# Minibinder variants against an HK97 gp10 family phage protein

Target, HK97 gp10 family phage protein: MPIKHYEKYSEIVGEVTVKVDLSRFSEQFKRAQYELDGNVMNSMVPFMPMETGSFINVTRAHSSAVQGSGKVYAAYGPQGRFLYEGKGMVDEETGSPYARKGAKKVLVSQYGGKTNAKEYLAYTKNKHPAAQSHWFDAAKSADGDKWIKKAKQIAGGG

Starting binder: EGIMSKFLKSKGFSKNEIFLSYLYQAARLEKKFKNNPKKLERALKRLREAFGDAAKLPYFVFV

Here is the predicted structure of the unmutated complex.
Amino acid sequence: MPIKHYEKYSEIVGEVTVKVDLSRFSEQFKRAQYELDGNVMNSMVPFMPMETGSFINVTRAHSSAVQGSGKVYAAYGPQGRFLYEGKGMVDEETGSPYARKGAKKVLVSQYGGKTNAKEYLAYTKNKHPAAQSHWFDAAKSADGDKWIKKAKQIAGGG
Amino acid sequence: EGIMSKFLKSKGFSKNEIFLSYLYQAARLEKKFKNNPKKLERALKRLREAFGDAAKLPYFVFV
Repeated sequence: MPIKHYEKYSEIVGEVTVKVDLSRFSEQFKRAQYELDGNVMNSMVPFMPMETGSFINVTRAHSSAVQGSGKVYAAYGPQGRFLYEGKGMVDEETGSPYARKGAKKVLVSQYGGKTNAKEYLAYTKNKHPAAQSHWFDAAKSADGDKWIKKAKQIAGGG
Repeated sequence: EGIMSKFLKSKGFSKNEIFLSYLYQAARLEKKFKNNPKKLERALKRLREAFGDAAKLPYFVFV
């Protein structure tokens, strides 16, 4: 990695120097990442399907357990993937949407046997009228700029 | 891959740390050039080029 190229880039962008102060990055970046992870999880909630709230509560609990890591759970557990994708999946051996413990699953559209499982999920909208699949993408469209503004403010915009 | 993101990777920075470093630098430029929007736009463009894809929000959903 050419050192001259980095020095030239710093001069081109003015006072922008990639100066790594490990103690400063440790403090400001940990705080910014913690807030960013939390804001991402909170922004997804209105788009997640809600009946009892059990799925959302479990997903949030796992996100909270790793808050600050740059990881956010949009879903938790083997059934969470079905809900997130909005596509029906079935046990590859039985064709049931209620998969046996440890069973491998395939899309309904790819299952070769007989099944009554639906290819696409329908979400109840009683409590969350904006519920949809891919709720991270929906949250990012709605609040992504707000997430970045807040993280930038905390990281060093002061 | 941008030259600054490549440099920070070589120093052991994670993808998220590189993104936050990008945001930190962007915030500094905004403060420095708050009264010169044209210089700010050019500086921010060059900063994004130096970071490349690392200037994008790096979230991956987990299931």

All structures were computed, and every binding outcome is a prediction drawn from those models rather than a measurement.

## The binder's helices and C-terminal strand

The first variant, L29F/R46F, left predicted binding essentially unchanged from the starting design. In binder helix 2, Leu29 had only grazed target Val16, and Phe29 rested against it. In helix 3, Arg46 had lain at the edge of target Val13, whereas Phe46 covered the stretch from Val13 to Val16. These additions brought no net benefit, and binder Leu57 lost contact with target Leu36. The starting design remained the incumbent, the best design so far.

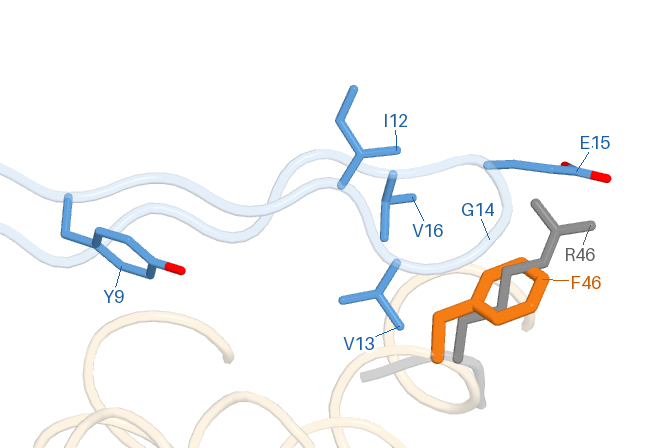
R46F beside target Val13 to Val16, with the old side chain in gray, the new one in orange and target residues in blue. Only one of the repeated predictions is pictured each time, with dashes for its possible hydrogen bonds; the description keeps to bonds found in a majority of the models.

F62I produced a predicted gain and became the incumbent. Like the phenylalanine before it, Ile62 in the binder's strand lay against target Lys71 and Tyr73 and made backbone hydrogen bonds with Val72, Ala74 and Ala75. Binder Tyr59 picked up a contact with target Lys71, while binder Leu20 lost one with target Gln33. With the same partners at position 62, the contacts did not explain the gain. Isoleucine branches at its β-carbon and favors an extended backbone, so it may have supported the strand pairing better.

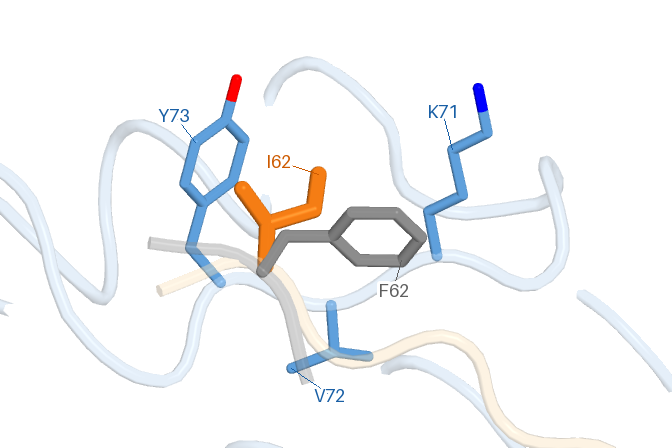
F62I with target Lys71, Val72 and Tyr73.

## Helix 2 and the loop preceding it

Y24I resulted in a predicted loss. In the incumbent, Tyr24 of binder helix 2 reached target Phe25 and Gly156, whereas the shorter isoleucine met Phe29 and Ala155. Binder Ala27 also parted from target Lys152, and a few new contacts elsewhere did not compensate. A broad ring probably filled this space better than a compact aliphatic group, and Tyr24 was retained.

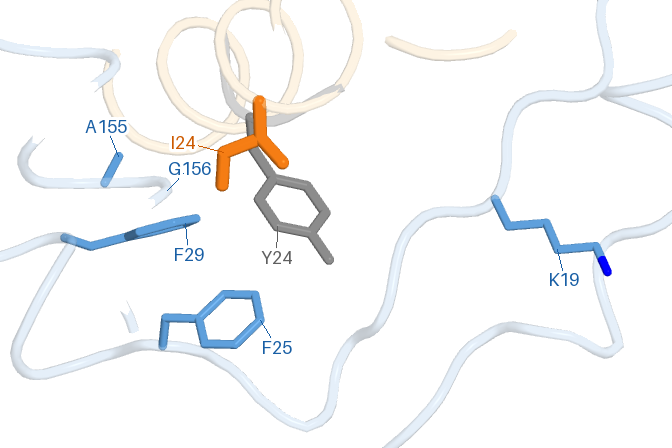
Y24I among target Phe25, Phe29, Ala155 and Gly156.

With F19H, the predicted loss was large, and the variant was dropped. Both rings made only marginal contact with target Ile148, so the clearer changes lay elsewhere. Binder Phe60 came against target Leu36 and Val40, while binder Tyr59 lost Leu36 and its hydrogen bond to Asp37. The more polar histidine may have disturbed the hydrophobic packing that positioned the binder's C-terminal segment.

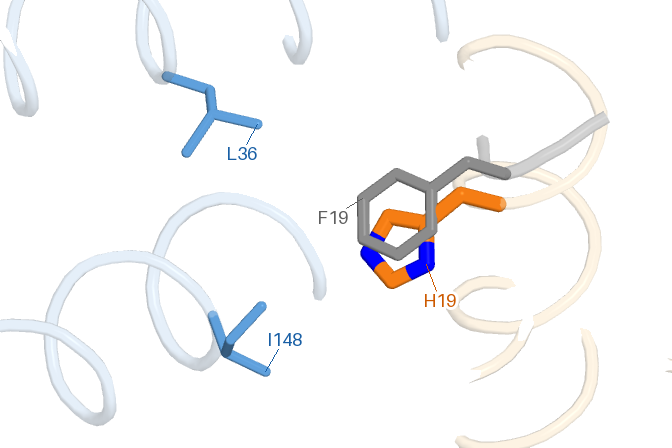
F19H near target Leu36 and Ile148.

K31Q made no appreciable difference to predicted binding and was not adopted. Neither lysine nor glutamine at this helix 2 position held a steady contact with the target, consistent with the charge being dispensable. The contact between binder Tyr59 and target Lys71 disappeared, evidently at little cost.

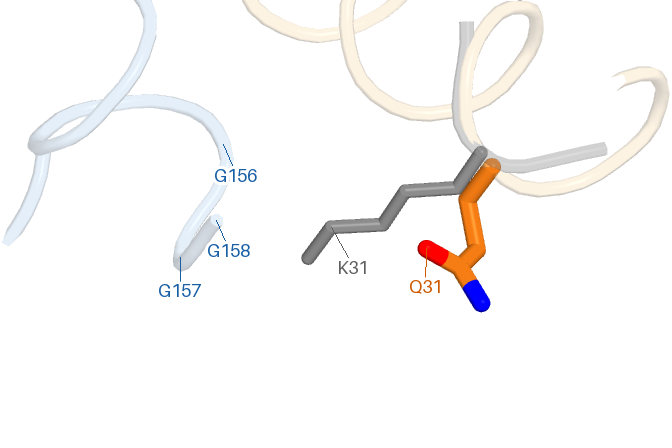
K31Q with target Gly156, Gly157 and Gly158.

The double mutation G12Q/Q25W was also predicted to be neutral, and the incumbent stood. Gly12, in a binder loop, had brushed target Lys4. Binder Gln25 had lain against target Val18 and Val20 and hydrogen-bonded to the backbone of Lys19. Neither replacement kept a steady contact, which suggested that these interactions contributed little, although the two mutations could have offset each other.

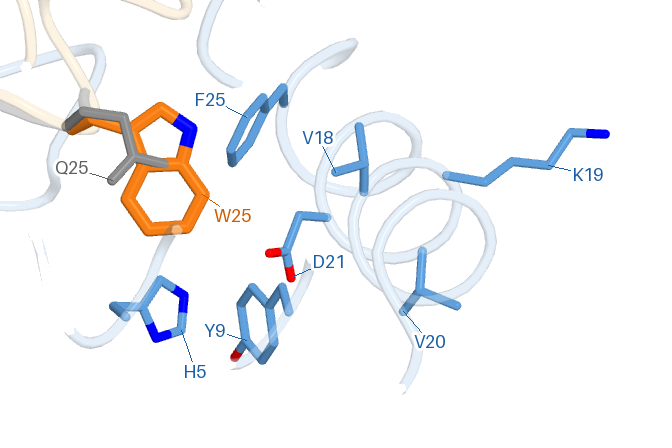
Q25W near target Val18, Lys19 and Val20.

A large predicted loss followed E17K/L23Y, which was discarded. The variant could not be placed reliably on the target, so its contacts were unknown. In the incumbent, binder Glu17 had only skimmed target Phe29, while binder Leu23 sat against Ala151 and Lys152 of the target's C-terminal helix. Tyrosine may have been too bulky for that site, but its effect could not be separated from the charge reversal at position 17.

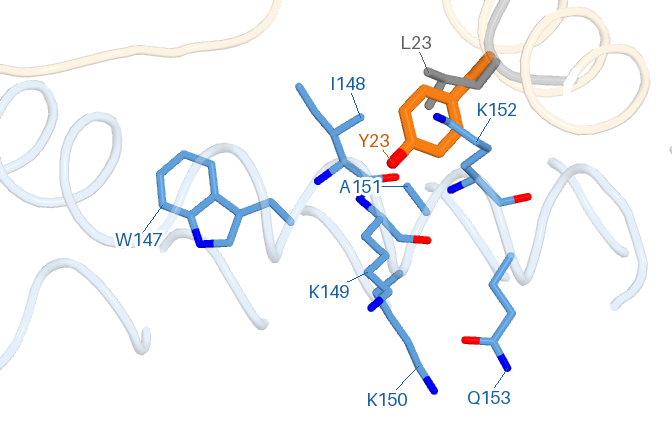
L23Y, laid onto the earlier design's pose, beside target Ile148, Ala151 and Lys152.

E17Q left the prediction where it was and was not carried forward. Binder Gln17 lightly touched target Phe25 as well as Phe29, remaining as peripheral as the glutamate. The negative charge therefore appeared unnecessary, though this did not establish that lysine would be tolerated.

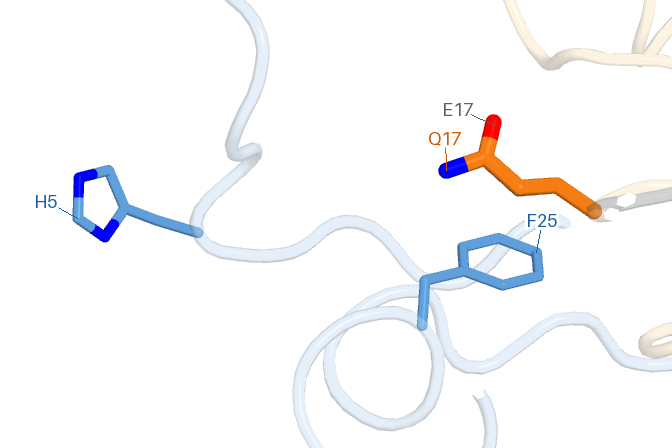
E17Q near target His5 and Phe25.

## The strand, its approach loop and the face of helix 2

I62L gave a predicted loss, so Ile62 stayed. The isoleucine had lain against target Lys71 and Tyr73 with its backbone bonded to Val72, Ala74 and Ala75, but leucine kept only faint contact with the two alanines. Because the side chains are isomers, shape was a likelier cause than size or hydrophobicity. Leucine has a weaker preference for strands than either isoleucine or phenylalanine, both of which had maintained the pairing.

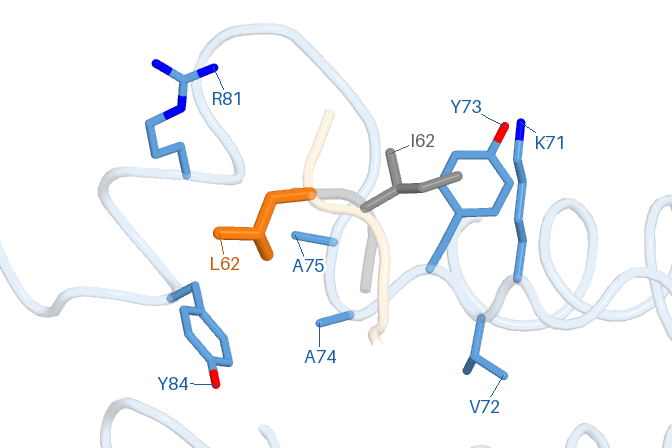
I62L along target Lys71 to Ala75.

For L23Q, the result was a predicted loss, and the incumbent was kept. Binder Gln23 still met target Lys152 but no longer reached Ala151. The methyl group of alanine and the hydrocarbon stem of lysine offer a nonpolar patch, which presumably suited leucine better than an amide.

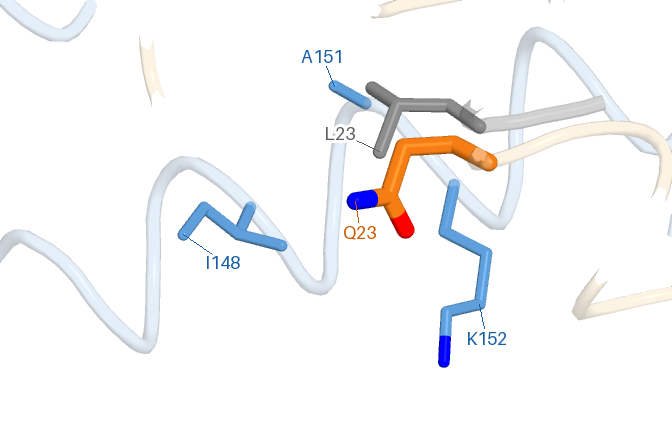
L23Q with target Ile148, Ala151 and Lys152.

L57N was set aside after a predicted loss. Leu57, in the loop leading into the binder's strand, had rested on target Trp147, whereas asparagine only approached Lys140 and Ile148. Binder Leu23 also lost target Ala151, and binder Ile62 lost its backbone bond to Ala75. The leucine may thus have anchored the loop and helped to align the segments around it.

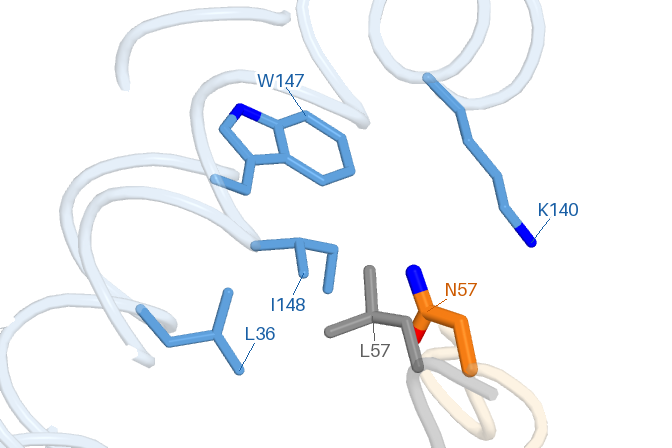
L57N among target Lys140, Trp147 and Ile148.

V61G likewise led to a predicted loss and was not kept. Val61 in the binder's strand had contacted target Ala74 and Phe136, while glycine made only glancing contact with Val72 and Tyr73. The binder shifted on the target, and its Ile62 came away from Lys71 and Tyr73, with binder Val63 meeting Tyr73 instead. Glycine probably both vacated a hydrophobic site and made the strand too flexible to hold its position.

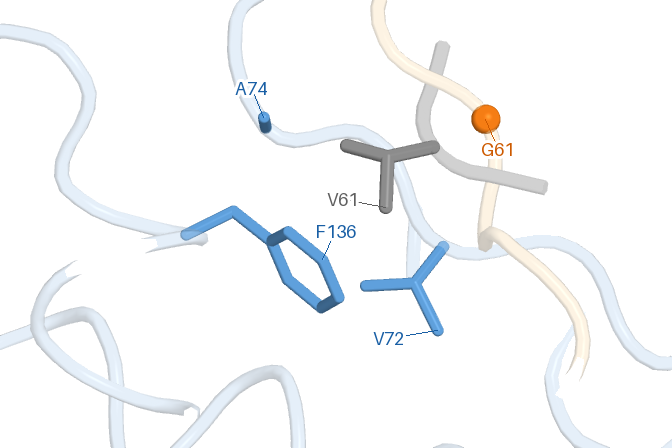
V61G with target Val72, Ala74 and Phe136.

E30W incurred a large predicted loss, leaving the incumbent in place. Glu30 of binder helix 2 had lain alongside target Lys152 and formed a salt bridge with it. Tryptophan could not pair with the charge and made only slight contact with the lysine. Since little else changed, the missing ion pair was a plausible cause, possibly compounded by the bulk of the indole.

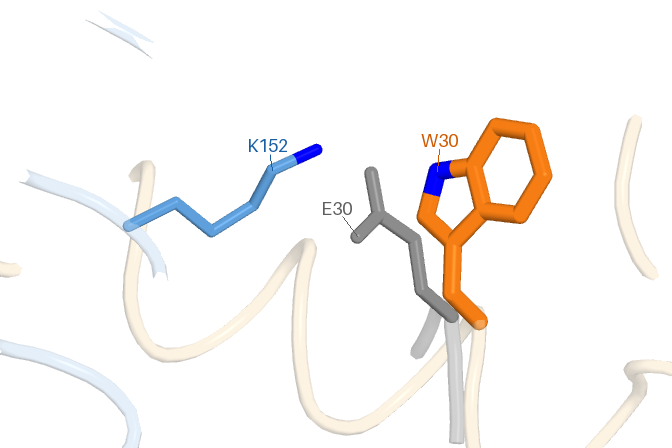
E30W beside target Lys152.

K11F/L20G was rejected with a large predicted loss. No dependable bound arrangement emerged for this variant. In the incumbent, Lys11 of binder helix 1 had been at the fringe of target Lys4, and binder Leu20 had pressed against target Phe29. Glycine would remove that hydrophobic contact and could destabilize helix 2, but neither mutation was tested alone.

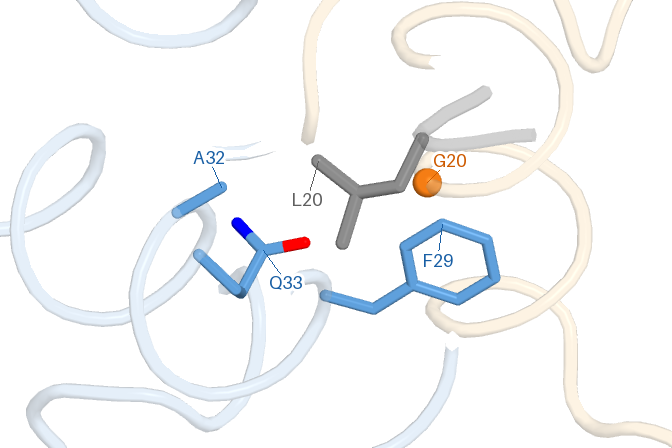
L20G with target Phe29, Ala32 and Gln33.

L57E registered a predicted loss, and Leu57 was again retained. The glutamate formed a salt bridge with target Lys140 and contacted Ile148, but it gave up Trp147. Binder Tyr59 also lost its interactions with target Asp37 and Gly70. Both polar replacements at position 57 had now left the tryptophan and fared worse, suggesting that nonpolar contact with its ring was worth more than a new ion pair.

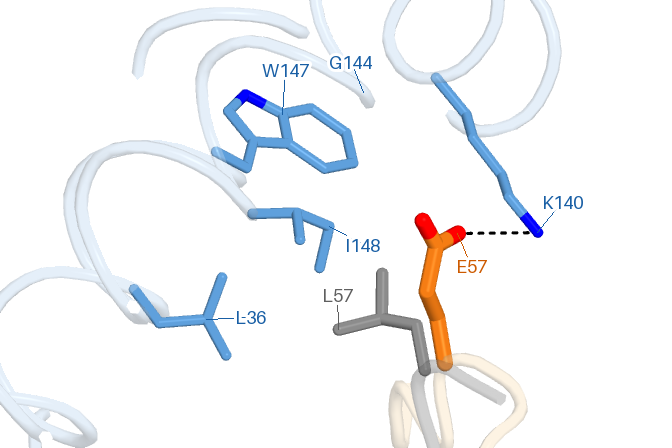
L57E among target Lys140, Trp147 and Ile148.

The outcome for N16I was a large predicted loss, and the mutation was not adopted. Asparagine and isoleucine at this site early in binder helix 2 both lay against target Gln33, so the contacts did not account for the result. A small polar side chain may have been better suited to the neighboring amide than a branched hydrophobic one.

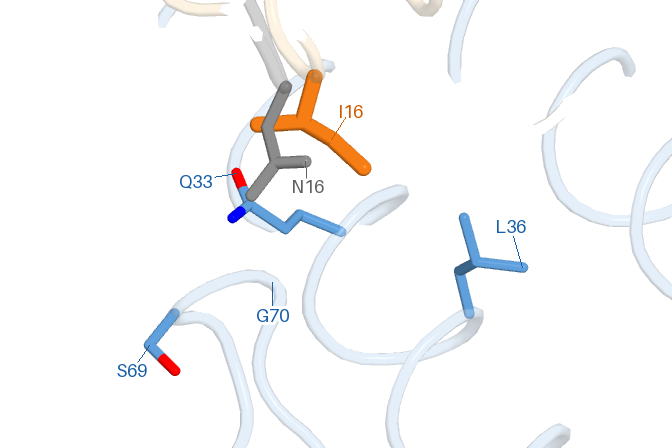
N16I near target Gln33, Ser69 and Gly70.

## The start of the strand and the flanking helices

F60N yielded a predicted gain and became the incumbent, carrying F62I with it. Binder Phe60 had contacted target Lys71 and made a backbone hydrogen bond with Val72, whereas Asn60 showed no steady contact. Binder Tyr59 gained a hydrogen bond to target Gln33 and lost its contact with Lys71. These changes did not readily explain the gain, although a bulky ring at the start of the strand was evidently not required.

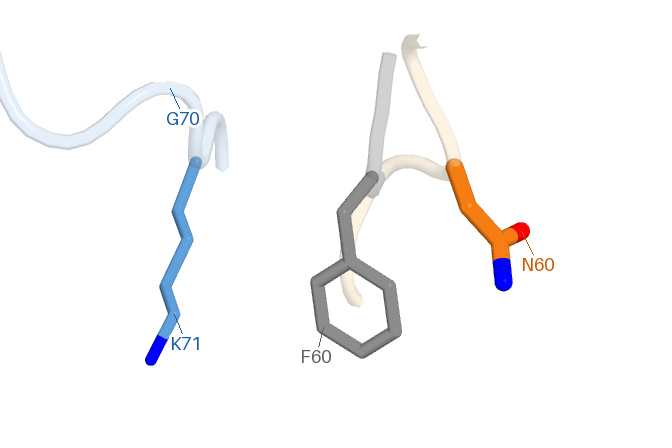
F60N beside target Gly70 and Lys71.

A26S/Y59I brought a further predicted gain, and both mutations entered the incumbent. At binder position 26, serine remained as marginal to target Lys152 as alanine had been. Binder Ile59 gave up the tyrosine's hydrogen bonds to target Gln33 and Asp37 and its contact with Phe136, but kept Leu36, Val40, Gly70 and Val72. Binder Asn16 now bonded to the backbone of target Ser69, Asn60 paired with the backbone of Gly70, and Phe19 settled against Ile148, while contacts with Lys140 and Ala74 were lost. The smaller residue at 59 may have let the binder seat more closely, but the gain could be assigned only to the pair.

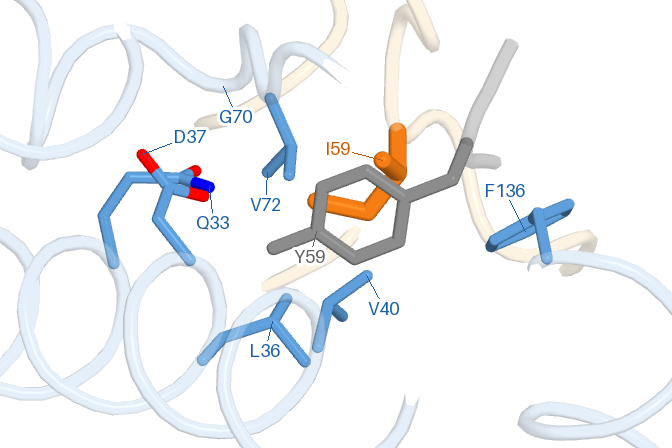
Y59I among target Leu36, Asp37, Val40, Gly70 and Val72.

K11Y had no clear effect on predicted binding and was not retained. In the incumbent, binder Lys11 lay against target Tyr9. The tyrosine instead hydrogen-bonded to target Glu7 and contacted Leu22, apparently an even exchange.

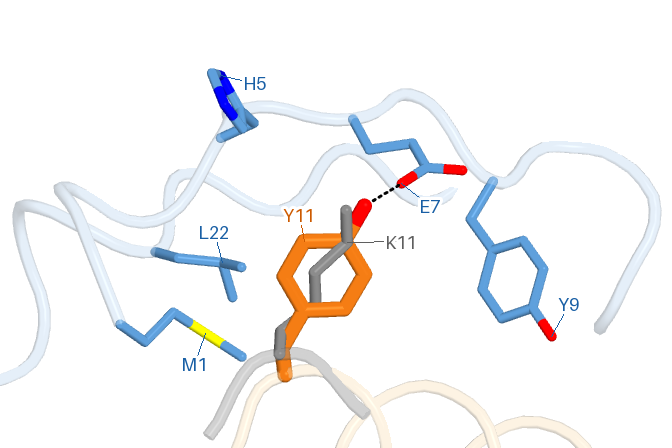
K11Y near target Glu7, Tyr9 and Leu22.

## The complete interface

The best design overall carried A26S/Y59I/F60N/I62 in place of the starting residues, the last of these from F62I. It showed a large predicted gain over the starting binder, and its interface was modelled with confidence. In that model, binder Asn60 contacted target Lys71 and paired with the backbone of both Gly70 and Val72.

Final binder: EGIMSKFLKSKGFSKNEIFLSYLYQSARLEKKFKNNPKKLERALKRLREAFGDAAKLPINVIV

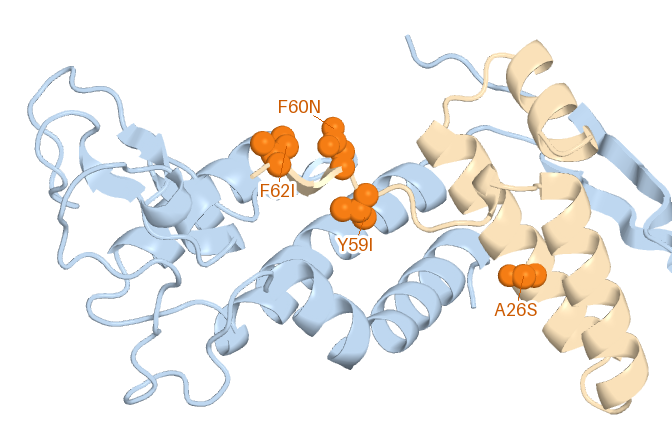
The final complex, with the target in pale blue, the binder in pale orange and side chains that differ from the start as orange spheres.

The predictions favored a binder strand paired with the target's Gly70 to Ala74 segment. Isoleucine was preferred at binder position 62, over target Lys71 and Tyr73, along with valine at 61 against Phe136 and asparagine rather than phenylalanine at 60. In the preceding loop, the favored residues were nonpolar: Leu57 against target Trp147, and Ile59, tested only together with Ser26, against Leu36, Val40 and Val72.

Along binder helix 2, the models favored hydrophobic Phe19 by target Ile148, Leu23 against Ala151 and Lys152, and aromatic Tyr24 near Phe29 and Gly156. Leu20 also met target Phe29, although its contribution was not isolated. Two polar binder residues appeared important: Asn16 beside target Gln33 and Ser69, and Glu30 paired with Lys152.

The predictions argued against polar replacements at binder positions 19, 23 and 57, hydrophobic ones at 16 and 30, isoleucine at 24, glycine at 61 and leucine at 62. Added aromatic contact with the target's N-terminal region, from binder positions 11, 29 and 46, offered no predicted advantage.